Biochemist: The target is an SRPBCC family protein: MATASATIDIPASADKVWQLIGGFNSLPDWLPFIAQSELSEGGRVRSLRTADGAEVVERLRTFDDAAKTYSYSIVQAPFPATDYLATILVETQGDGARVTWSGRFAPQGVSEEEVVALFSGIYQGGLEALRANYPG

The starting minibinder is: QDLDDDEQFEQARRRDLEQEAEDAADAGGETRRERLRRRRRRRFLNSPAGRRFLYDNFPGYSPEELDELFFP

Structural biologist: All structures and binding outcomes here are computed predictions, not measurements.

Biochemist: Does F9Y+A27P+F53W+L69M make the binder a weaker or stronger partner?

Structural biologist: Stronger, by prediction, so all four mutations carry forward. In helix 1, Y9 keeps phenylalanine's packing against target G42 and R44 and adds a hydrogen bond to G42's backbone. W53 still meets target F33, M69 still meets A51 and D52, and loop residue 27 stays uninvolved. The new bond may help, but no mutation is isolated.

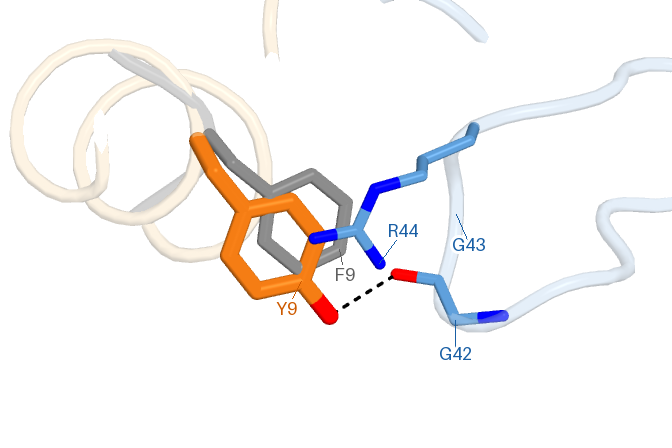
F9Y beside target G42, G43 and R44, with the old side chain gray, the new one orange and target residues blue. Only one of the repeated predictions is pictured each time, with dashes for its possible hydrogen bonds; the text follows the consensus of the predictions, so the two can differ.

Biochemist: Tell me plainly, does R37H+R43T help or harm?

Structural biologist: It harms predicted binding greatly. In helix 2, H37 trades arginine's salt bridge with target D29 for hydrogen bonds to the P28 and D29 backbone. T43 loses a faint touch on target A132 and N133. Either could be responsible, and both are dropped.

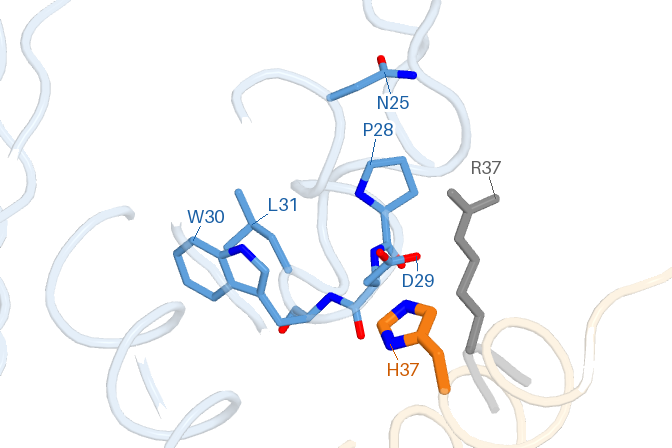
R37H near target P28 and D29.

Biochemist: What is your estimate for Y9L+P59G?

Structural biologist: It likely maintains binding, and isn't kept. L9 still packs against target R44 but loses the G42 hydrogen bond, while loop position 59 makes no lasting contact either way. That suggests the bond is dispensable.

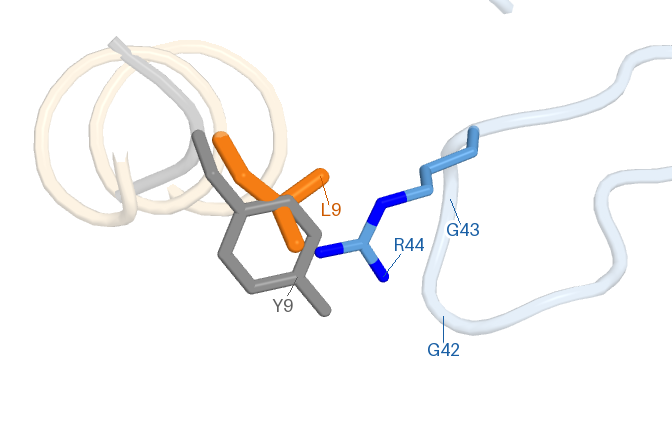
Y9L beside target G42 and R44.

Biochemist: Does Q8D+A12D+R15K+F58L gain or lose affinity against the best design so far?

Structural biologist: It loses much predicted affinity, and no reliable bound arrangement emerges. Previously, binder Q8 and A12 lay against target F63, R15 paired with D65, and F58 covered F33. Two carboxylates beside an aromatic ring, near acidic D65, are plausibly unfavorable.

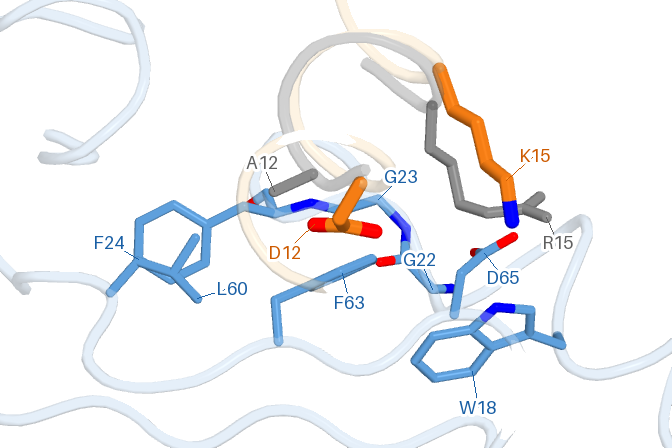
R15K and A12D, laid onto the earlier design's pose, near target F63 and D65.

Biochemist: Is R41Y+F44L+F58V+F70M a weaker or stronger partner?

Structural biologist: Far weaker, it appears, with its placement uncertain. Binder R41 only grazed the target, but F44 rested on target P32, A129 and A132, F58 on F33, and F70 on P32 and A51. Removing three rings together may leave this nonpolar surface poorly covered.

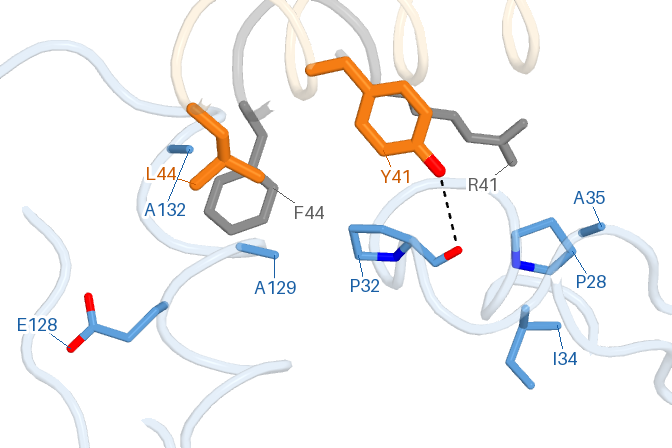
F44L and R41Y near target P32, A129 and A132.

Biochemist: Does L3D+D16M+F58Q+F70W help or harm?

Structural biologist: It harms badly in the prediction, again without a trustworthy fit. Binder D16 hydrogen-bonded to the backbone of target F24 and N25, which methionine's side chain cannot mimic. Binder L3, on target L60 through T62, and F58 both turn polar, and position 70 grows bulkier, so blame is unassigned.

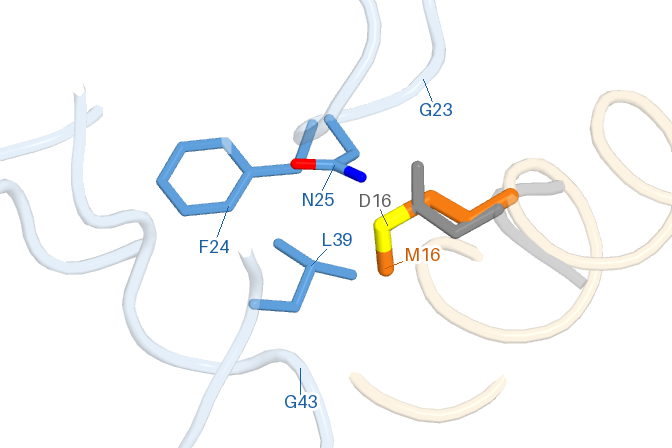
D16M near target F24, N25 and L39.

Biochemist: How would you estimate E18R+R37A+R39E+R41K?

Structural biologist: It likely improves binding, and becomes the best design so far. A37 gives up the salt bridge but still touches target D29, whose backbone now bonds to binder R40. K41 settles against target P32, which arginine only brushed. Binder positions 18 and 39 make no persistent contact. Apparently that salt bridge is expendable.

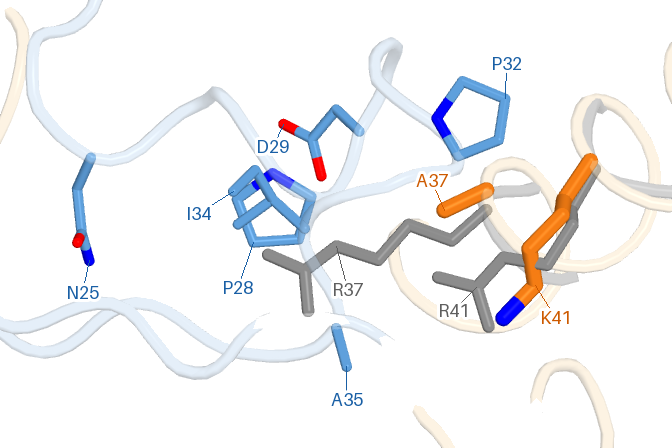
R37A and R41K near target D29 and P32.

Biochemist: Does L3I+Y9L+E22A+M69L gain or lose affinity?

Structural biologist: It loses predicted affinity. I3 gains packing on target L60 and R61 and a backbone hydrogen bond, but L9 lets go of target G42 and L69 of A51. Binder position 22 stays clear. Since Y9L was tolerated earlier, I can't single it out.

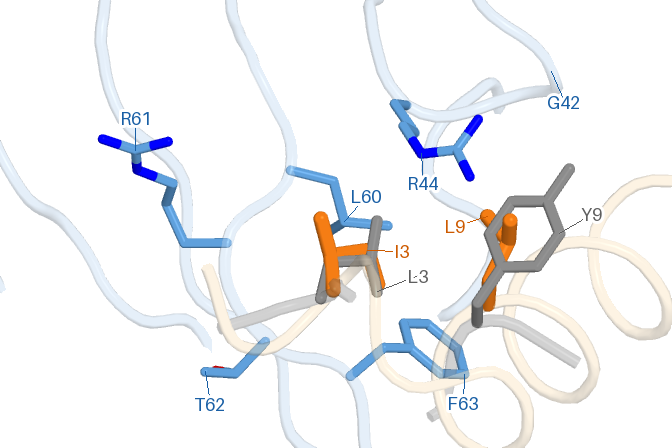
L3I and Y9L near target G42, R44, L60 and R61.

Biochemist: Is R15N+F58Y a weaker or stronger partner?

Structural biologist: Apparently neither, so it isn't kept. N15 replaces the salt bridge to target D65 with a hydrogen bond, and packs on F63 instead of G22 and G23. Y58 only skims target F33 and D52. A neutral polar partner may suffice for D65.

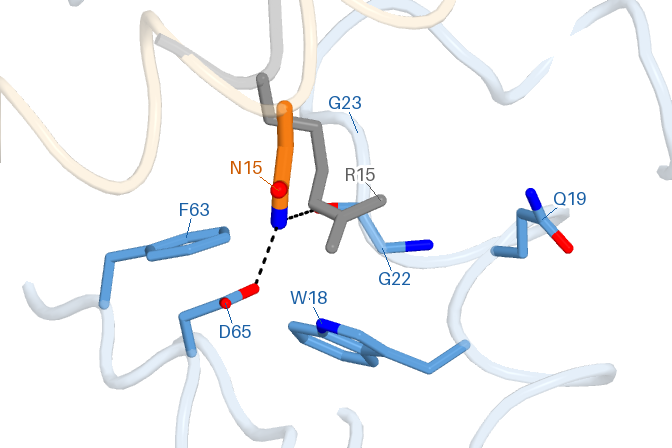
R15N near target G22, G23, F63 and D65.

Biochemist: And does R15N+R40N help or harm?

Structural biologist: It harms predicted binding. N15 behaves as before, while N40 hydrogen-bonds to target N133 but loses the D29 backbone. Comparing the two rounds points toward R40N, perhaps because asparagine is too short to span both sites, though F58Y also differs.

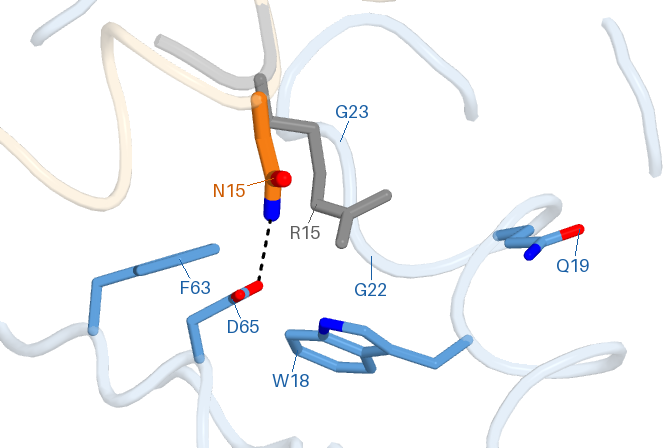
R15N beside target F63 and D65.

Biochemist: What do you expect from Q19I?

Structural biologist: It likely improves binding, and carries forward. Binder Q19 had no stable contact, and isoleucine only lightly touches target Q19, G23 and S26, while binder D16 regains packing on target F24. A nonpolar side chain may seat this edge of helix 1 better, though the contacts are thin evidence.

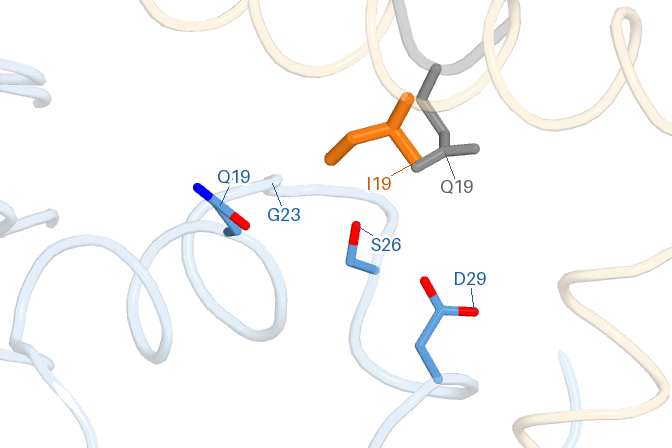
Q19I near target Q19, G23 and S26.

Biochemist: Does A24V+Y55R gain or lose affinity?

Structural biologist: It gains predicted affinity, and both mutations stay. Neither loop position 24 nor position 55 in helix 3 contacts the target consistently, before or after, so the contacts don't explain it.

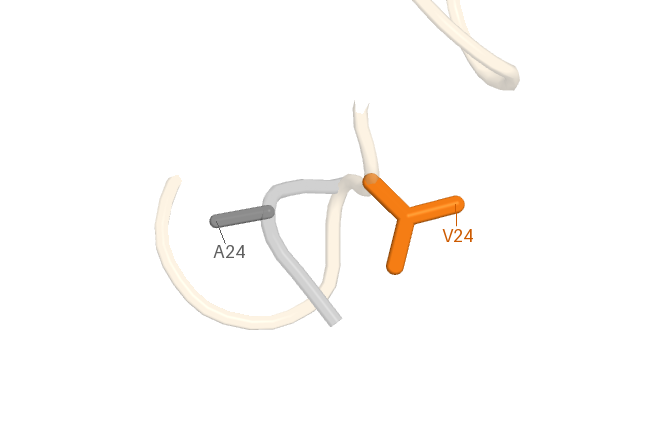
A24V, with no target residue close enough to draw.

Biochemist: Is Q11F+R15Y+D16N+I19Q a weaker or stronger partner?

Structural biologist: Much weaker, it appears. F11 keeps target F63 but loses the hydrogen bond to D65's backbone. Y15 swaps the D65 salt bridge for bonds to the backbone of target W18 and Q19. N16 retains only target L39, and I19Q undoes an earlier gain. Helix 1 seems to lose its polar anchors together.

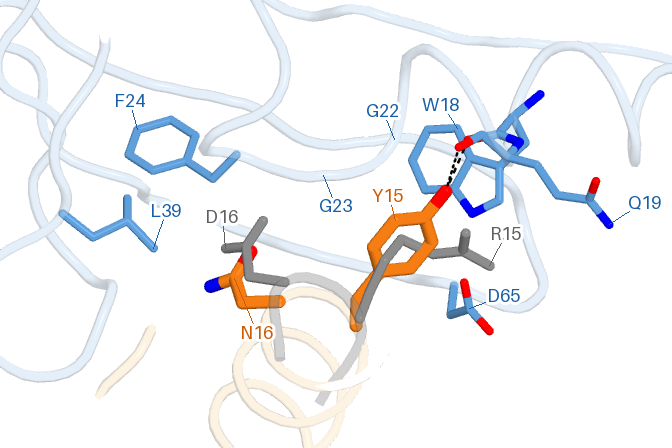
R15Y and D16N near target W18, F24, L39 and D65.

Biochemist: Plainly, does A37M help or harm?

Structural biologist: It harms predicted binding, although methionine reaches target P28 as well as D29. With alanine also outperforming arginine and histidine, albeit alongside other mutations, I infer that a small residue suits this spot.

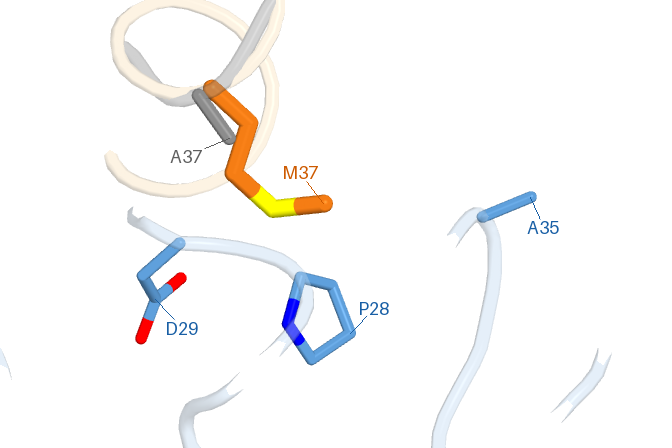
A37M beside target P28 and D29.

Biochemist: What is your estimate for R15N+E20P+F44H+F70Y?

Structural biologist: It likely impairs binding severely, leaving no convincing complex. R15N was tolerated once before. Binder E20 had no regular contact, but proline could break helix 1, and H44 and Y70 bring polar groups where phenylalanines covered target P32. Any of these could matter.

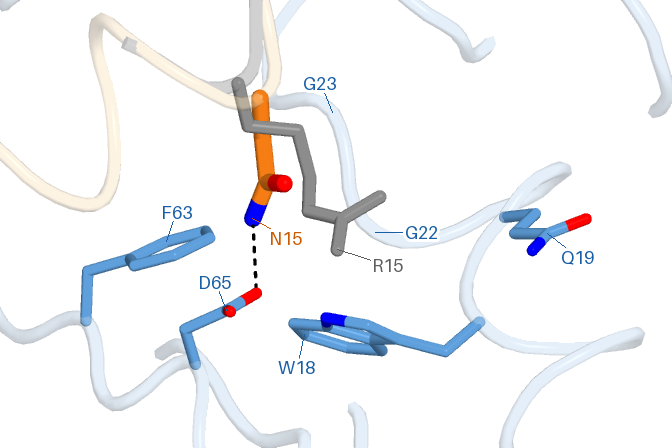
R15N near target G22, G23 and D65.

Biochemist: Does D16Q+E20K+R40Y+F58W gain or lose affinity?

Structural biologist: It loses heavily in predicted affinity. Q16 keeps the hydrogen bonds to target F24 and N25 but no longer packs against F24 or L39. Y40 loses the bond to target D29, W58 hardly reaches F33, and K20 stays away. Preserving position 16's bonds seems insufficient here.

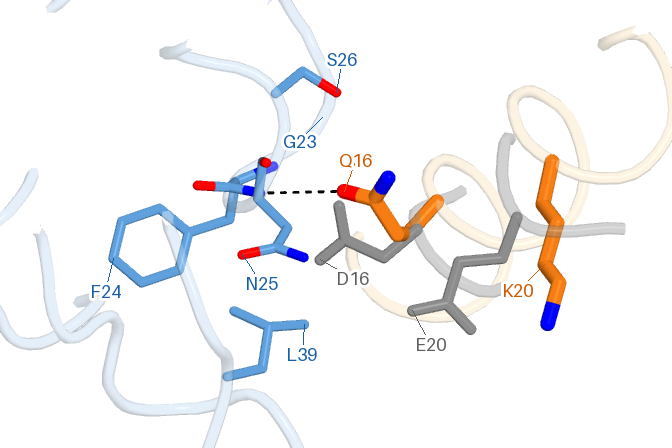
D16Q and E20K near target F24, N25 and L39.

Biochemist: Is D16Y+F44M a weaker or stronger partner?

Structural biologist: Far weaker, it appears. Y16 rests against target N25 and L39 without either backbone hydrogen bond, and M44 keeps P32 and A129 but loses E128 and A132. Both losses are plausible causes.

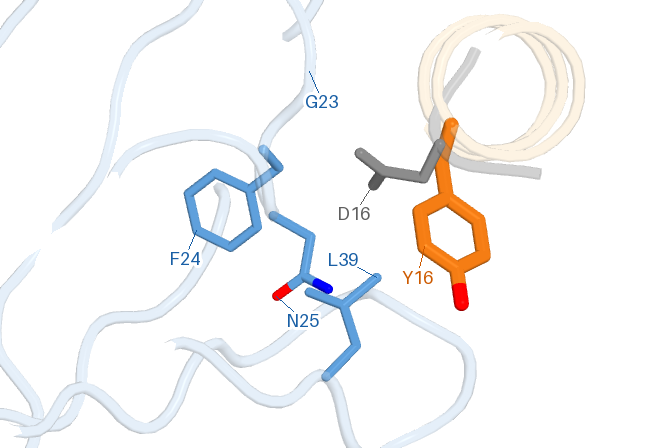
D16Y near target F24, N25 and L39.

Biochemist: Which design is best overall?

Structural biologist: The one carrying F9Y+E18R+Q19I+A24V+A27P+R37A+R39E+R41K+F53W+Y55R+L69M. It is predicted to bind far better than the start, with a confidently modelled interface.

Its sequence is: QDLDDDEQYEQARRRDLRIEAEDVADPGGETRRERLARERKRRFLNSPAGRRWLRDNFPGYSPEELDEMFFP

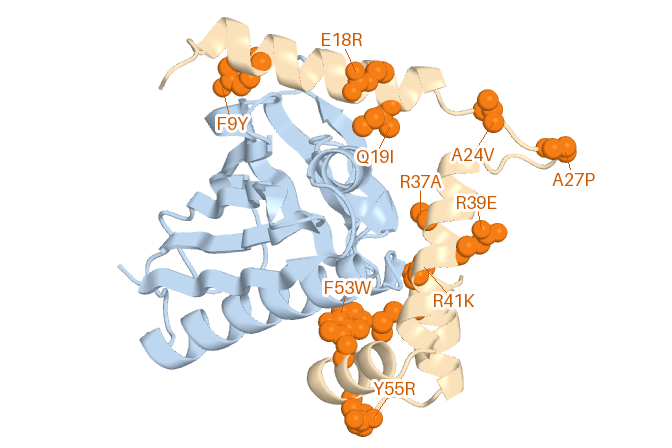
The final complex, target pale blue and binder pale orange, with side chains that differ from the start as orange spheres.

Biochemist: What does this target want from a binder?

Structural biologist: On helix 1, the predictions favor aspartate at 16, a short acceptor for the target's F24 and N25 backbone. They favor Q8, Q11 and a small A12 around target F63, arginine or perhaps asparagine at 15 for D65, tyrosine or possibly leucine at 9 against R44, and isoleucine over glutamine at 19.

Around target D29, they favor binder R33 for a salt bridge, a small residue at 37 and a long hydrogen-bond donor at 40. Over target P32, F33 and A51, they favor the binder's aromatic F44, W53, F58 and F70, with K41 and M69 alongside, though tyrosine seems tolerable at 58.

They argue against bulk at 37, acids facing target F63, proline within helix 1, and replacing binder D16, R40, F44 or F70. Only Q19I and A37M appear alone, so the other preferences are inferred from combined mutations and modelled contacts.